The target is a response regulator transcription factor from Enterobacter, and the chain modelled here may be only one domain of it. Response regulators are bacterial signalling proteins, many of which control genes. Target sequence: MFTFTVCSRVVHPTLLNGFISSLKAFREQNPDWKYELTRHDNAHLTLLDFTAYDTLTDISAAEYESLCRPGEGTALVMLSACQEKLAHQLMRSYRCSLLCVDERLLELRELIKYSMKKQRYISAHFLRLQEQENNITDGMIFTDAEKKVLIGLKSGKTGIELSREMFRSQKTISTHKRKIMFKLGVKNDLQLRKAIQKLQPPL

The binder is a nanobody, a single antibody domain of 114 residues that reaches its target mainly through three loops, CDR1, CDR2 and CDR3. Starting binder sequence: QVQLVESGGGLVQAGGSLRLSCAASGSILSLYPTGWYRQAPGKQRELVAAIIGENESVYADSVKGRFTLSRDNAKNTVYLQMNSLKPEDTAVYYCNVFSDDDYWGQGTQVTVSS

The structures and the binding outcomes in this document are all computed, not measured. Residues are numbered sequentially along each chain as shown.

The starting design sits on a largely helical surface of the target centred on target Y64, with arginines nearby. In CDR1, binder P33 rests against target Y64 and Y94. In CDR2, binder A50, I52 and V58 all lie against Y64; I52 also covers L56, and its backbone hydrogen-bonds to Y94. Binder E56 hydrogen-bonds to Q89. The framework helps too: binder L47 covers A61, Y64 and E65, while Y37 hydrogen-bonds to E65 and R69. CDR3 brings polar and charged groups to the arginines. Binder N96 hydrogen-bonds to R69, D102 forms a salt bridge with R69, and D100 forms one with R168. Binder F98 sits against C68. This design is the first reference.

The first mutant carries two replacements in CDR3, D100E and D102G. In the reference, D100 pairs with target R168 and D102 with target R69, so one replacement keeps the negative charge on a longer side chain and the other removes the side chain altogether. The mutant ranks far lower, and the reference stays. The model no longer settles on a reliable placement, so there are no new contacts to read. Losing the acid that faces R69 probably hurts, but the two replacements come together and the share of each is unknown.

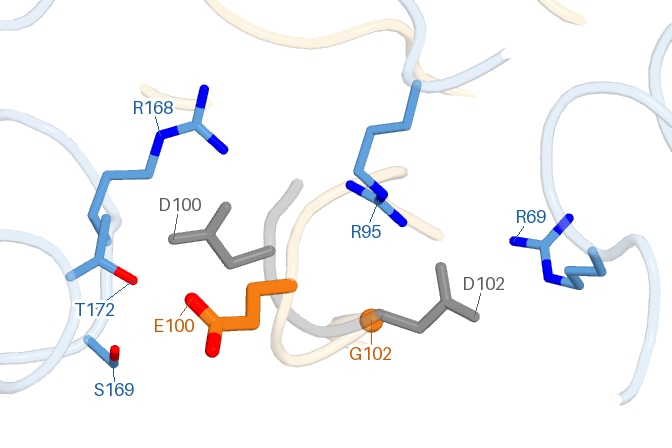
D100E and D102G in close-up, with the old side chains gray, the new ones orange and target residues R69, R95, R168, S169 and T172 blue. In every panel, a dashed line is a polar contact in that particular model; a bond that most other predictions lack is treated as absent in the text.

The next mutant has a single replacement in CDR1, S27T. Binder S27 makes no steady contact with the target, and the change adds just one methyl group while keeping the hydroxyl. The mutant ranks higher and becomes the new reference. T27 makes no steady contact either. What differs is the pose, which shifts: binder P33 now also reaches target S93, the backbone of D100 hydrogen-bonds to R95, and W104 lies against R69. These gains accompany the better prediction, but the contacts do not show how residue 27 brings them about.

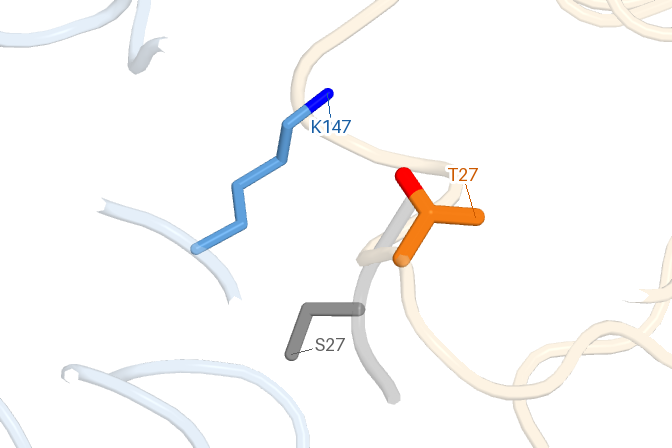
S27T in close-up, with target residue K147 drawn.

D101N follows, in CDR3. Binder D101 only grazes target R95 in the reference. The replacement is nearly the same size, but it swaps a negative charge for a neutral amide. Predicted affinity falls, and D101 is retained. N101 still only grazes R95, and the pose shifts. A likely reason is the lost charge, since an acid suits a neighbourhood rich in arginine even without a firm contact.

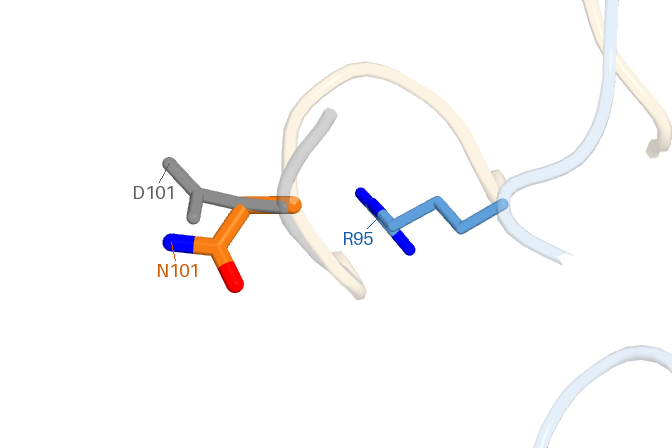
D101N in close-up, with target residue R95 drawn.

Two replacements arrive together in the next mutant: G35A in CDR1 and I52V in CDR2. Binder G35 has no side chain to offer and makes no steady contact. Binder I52 covers target L56, I59 and Y64, and its backbone hydrogen-bonds to Y94. The pair is favored by the calculation, and the mutant becomes the reference. A35 now rests against Y64. V52 keeps L56, Y64 and the backbone hydrogen bond to Y94, but gives up I59. The pose shifts, and the neighbours rearrange: binder V58 gains T57 but loses A61 and Y64, and E56 no longer lies against L56. The small methyl of A35 may add useful nonpolar contact with Y64, though this mutant alone cannot divide the credit.

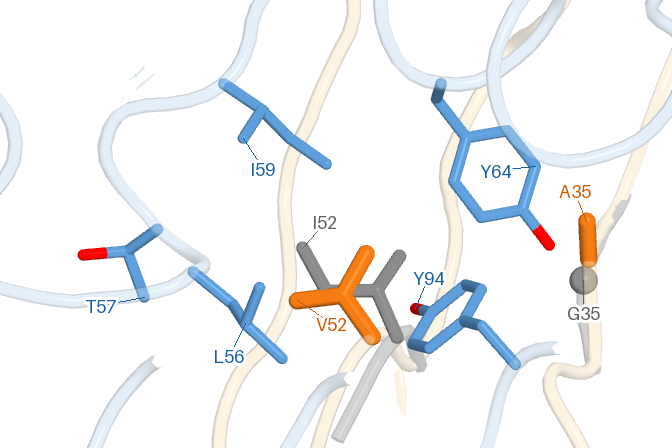
G35A and I52V in close-up, with target residues L56, T57, I59, Y64 and Y94 drawn.

L31Q changes another CDR1 residue. In the reference, binder L31 lies against target I141 and F142, a greasy contact away from the Y64 centre. Glutamine is of similar length but polar. The replacement is predicted to be harmless, with a rank about level with the reference, and L31 is kept. Q31 leaves I141 and F142 and only brushes S93, while the pose shifts. The hydrophobic contact at this edge therefore seems to contribute little to the prediction.

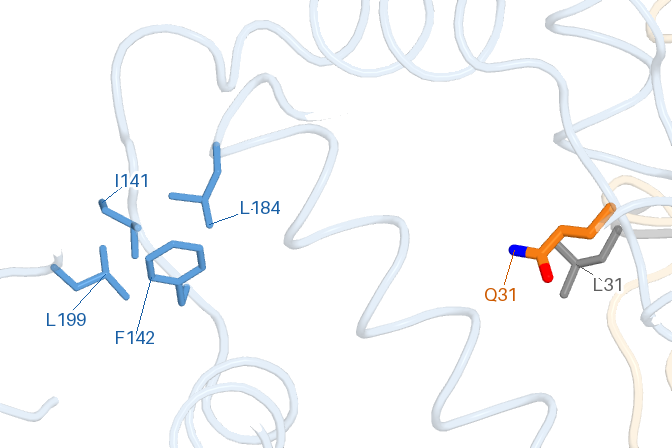
L31Q in close-up, with target residues I141, F142, L184 and L199 drawn.

Now P33E, also in CDR1. Binder P33 rests against the aromatic rings of target Y64 and Y94. Glutamate is longer, flexible and negatively charged. The mutant ranks far lower, and P33 remains in the reference. No trustworthy placement emerges from the model, so whatever E33 might touch is unknown. The likely trouble is a charge put where a compact, nonpolar residue had been lying against two rings.

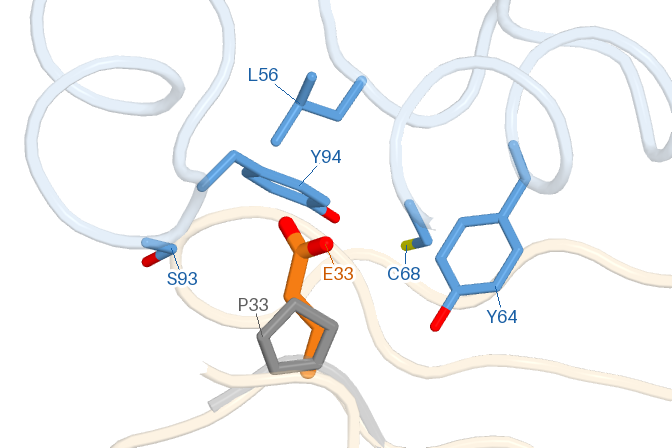
P33E in close-up, with target residues L56, Y64, C68, S93 and Y94 drawn.

The following mutant pairs L31W in CDR1 with S57Q in CDR2. Binder L31 again starts against target I141 and F142, and S57 only grazes T57 of the target. Both replacements are larger than what they replace. The calculation sees essentially no difference in affinity, so neither is carried forward. W31 moves over to L199, Q57 still only grazes T57, and the pose shifts. Binder R45 also moves away from target R69, a residue of like charge. Extra bulk at these two positions, taken together, seems to bring no net benefit; a small effect of one could be hidden by the other.

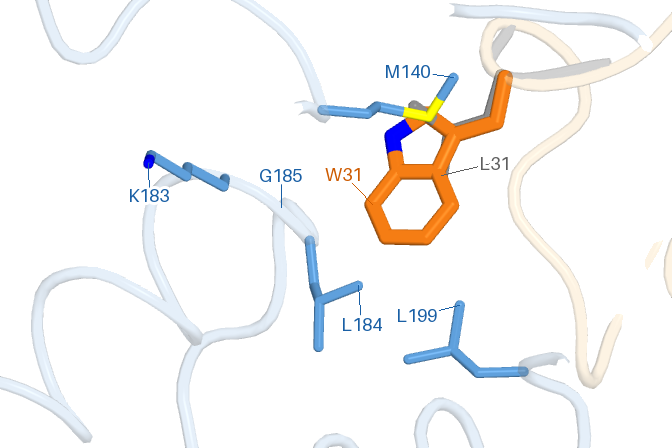
L31W in close-up, with target residues M140, K183, L184, G185 and L199 drawn.

I28V trims a CDR1 side chain. Binder I28 lies against target L199, and valine is one carbon shorter but just as nonpolar in character. The mutant ranks about the same as the reference, and I28 stays. V28 no longer holds a steady contact with L199, and the pose shifts. The shorter side chain probably reaches less far, yet the prediction hardly seems to depend on that contact.

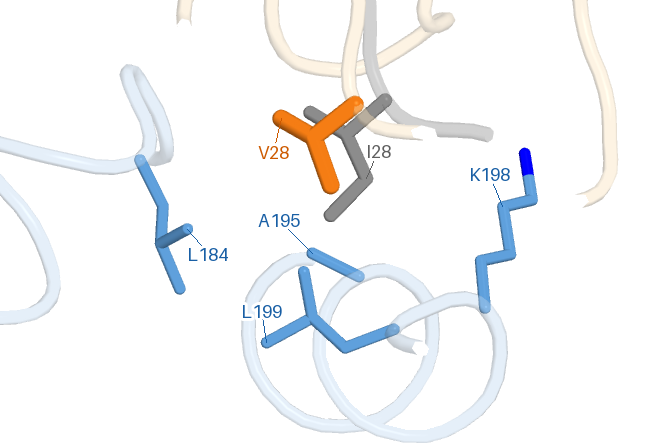
I28V in close-up, with target residues L184, A195, K198 and L199 drawn.

Two large aromatics come next, A35W in CDR1 and A50Y in CDR2. In the reference, binder A35 and A50 are both small and both rest against target Y64. Together the replacements are predicted to be strongly harmful, and both alanines are kept. The model finds no dependable pose, so no new contacts can be described. Crowding is the probable cause, as two bulky rings take the place of two methyl groups beside the same tyrosine. Which ring does more damage cannot be told.

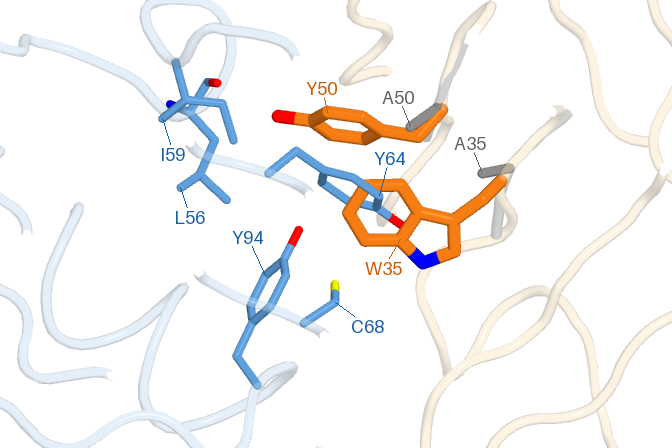
A35W and A50Y in close-up, with target residues L56, I59, Y64, C68 and Y94 drawn.

Position 50 changes again in a mutant that combines A50Q in CDR2 with D101E in CDR3. Binder A50 rests against target Y64, while D101 has no steady contact in the current reference. Glutamine is longer and polar; glutamate keeps the acid and lengthens it. Predicted affinity falls steeply, and the reference is unchanged. Once more the placement is unreliable, leaving nothing to read at either site. The longer, polar Q50 is a plausible culprit where a small nonpolar residue had met Y64, but D101E may share the blame.

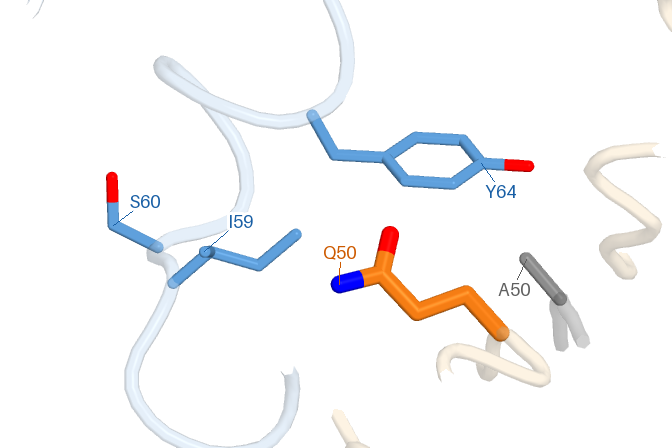
A50Q in close-up, with target residues I59, S60 and Y64 drawn.

F98W enlarges an aromatic residue in CDR3. Binder F98 lies against target C68 and R95. Tryptophan offers a broader ring system with the same general character. The replacement makes no real difference to the predicted affinity, and F98 stays. W98 keeps its contact with R95 but loses the one with C68. Greater aromatic surface does not appear to be what this spot lacks.

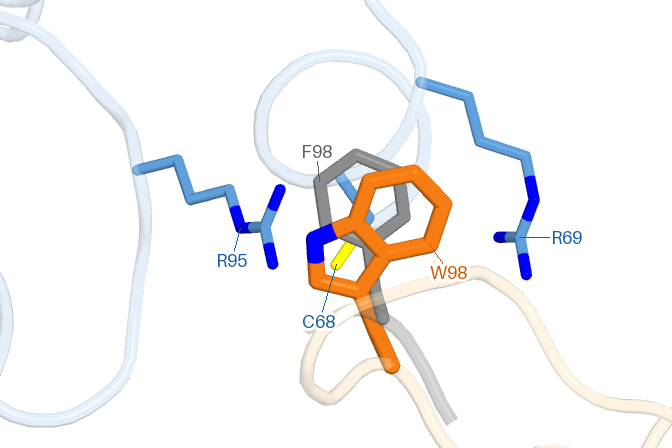
F98W in close-up, with target residues C68, R69 and R95 drawn.

N96L goes to the polar part of CDR3. Binder N96 hydrogen-bonds to target R69. Leucine is of similar size but cannot form a side-chain hydrogen bond. The replacement is strongly disfavored by the calculation, and N96 is kept. L96 makes no steady contact, and the pose shifts so that binder Y37 loses its own hydrogen bond to R69. Binder F98 gains Y64 and D102 gains a salt bridge with R95, but these evidently do not compensate. The probable reason is the lost polar partner for R69.

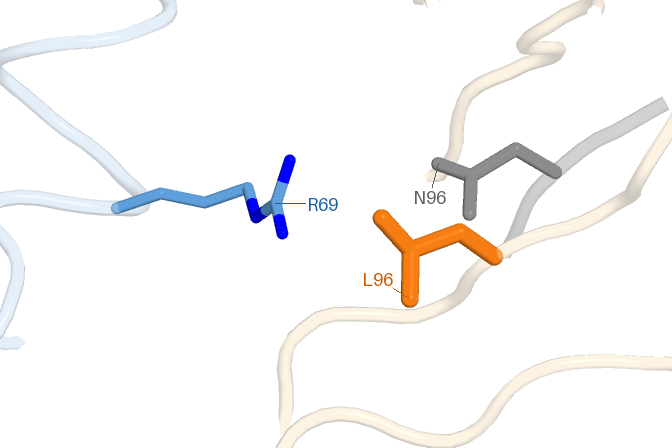
N96L in close-up, with target residue R69 drawn.

F98V returns to the CDR3 position that faces target C68 and R95. Here the replacement is smaller than phenylalanine, nonpolar and not aromatic. The mutant ranks higher and becomes the reference. V98 keeps C68 and gives up R95. The pose shifts, and binder P33 now reaches C68 as well. A compact nonpolar side chain may suit the surroundings of C68 better than a large ring, which also fits with tryptophan bringing no gain.

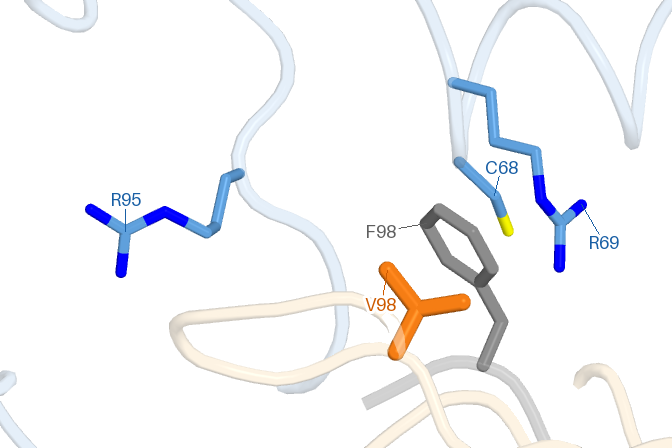
F98V in close-up, with target residues C68, R69 and R95 drawn.

E54I alters the charge in CDR2. Binder E54 only grazes target R92. Isoleucine gives up the negative charge for a branched, greasy side chain. The mutant comes out level with the reference, and E54 is retained. I54 does make firmer contact, lying against R92 and D138. That extra contact earns no better rank, perhaps because a hydrophobic side chain gains little beside two charged residues.

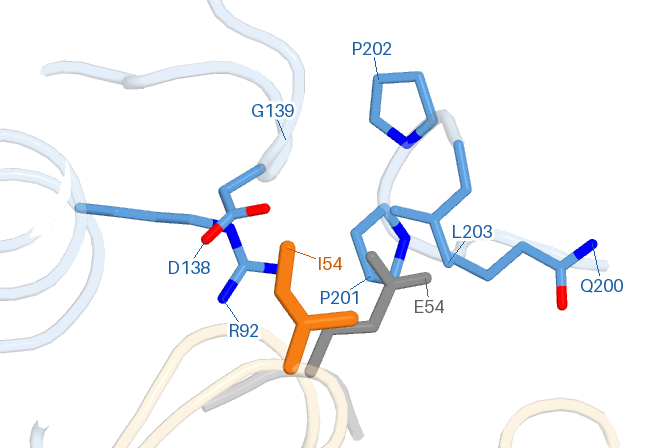
E54I in close-up, with target residues R92, D138, G139, Q200, P201, P202 and L203 drawn.

V52I puts isoleucine back into CDR2, this time with A35 and V98 present. Binder V52 lies against target L56 and Y64, with its backbone hydrogen-bonded to Y94. The replacement adds a single carbon. It is predicted to be strongly harmful, and V52 remains. I52 keeps all of those contacts and even adds T57, while the pose shifts. The contact list therefore does not explain the drop; a slightly poorer fit in a tight space is possible but unproven.

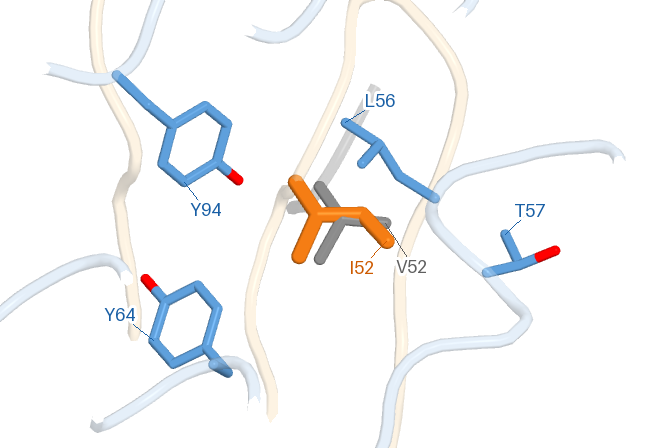
V52I in close-up, with target residues L56, T57, Y64 and Y94 drawn.

The last reference is the overall best design. It differs from the start by S27T, G35A, I52V and F98V, and it ranks far higher than the start, with a predicted interface the model is confident in. Final binder sequence: QVQLVESGGGLVQAGGSLRLSCAASGTILSLYPTAWYRQAPGKQRELVAAIVGENESVYADSVKGRFTLSRDNAKNTVYLQMNSLKPEDTAVYYCNVVSDDDYWGQGTQVTVSS

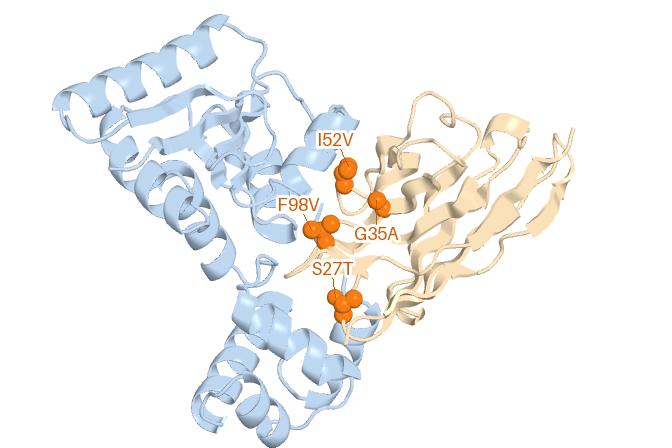
The whole final complex, with the target pale blue, the binder pale orange and the side chains that differ from the start shown as orange spheres.

What the predictions favor here is a small, nonpolar surface around target Y64, bordered by polar and acidic groups for the arginines. Binder P33 should stay compact and uncharged: in the final model it touches Y64, C68, S93 and Y94, and glutamate there is heavily disfavored. Alanine appears to suit positions 35 and 50. Large or long side chains at these sites appear only in paired replacements, but every such pair ranks far lower. Position 52 favors valine over isoleucine once A35 and V98 are in place, even though isoleucine touches more, so a longer contact list is no guarantee of a better prediction. At position 98, compact valine is preferred to phenylalanine, and tryptophan brings no gain.

Target R69 wants polar or acidic partners. Binder N96 should keep its hydrogen bond, since leucine there is predicted to cost a great deal. D102 forms a salt bridge with R69 in the final model and is best kept, though its loss was tried only alongside D100E. D101 is better left acidic than made neutral, while lengthening it remains untested on its own. Framework Y37 and L47 and CDR2 E56 also contact the target in the final model, but were never varied, so their importance is inferred from contacts alone.

The rim is more forgiving. Positions 28, 31 and 54 accept the replacements tried with little predicted change, though L31W was tried only with S57Q, so they offer room for other needs but no demonstrated gain. Threonine at position 27 is predicted to help without touching the target, a reminder that a residue with no steady contact can still matter to the computed pose.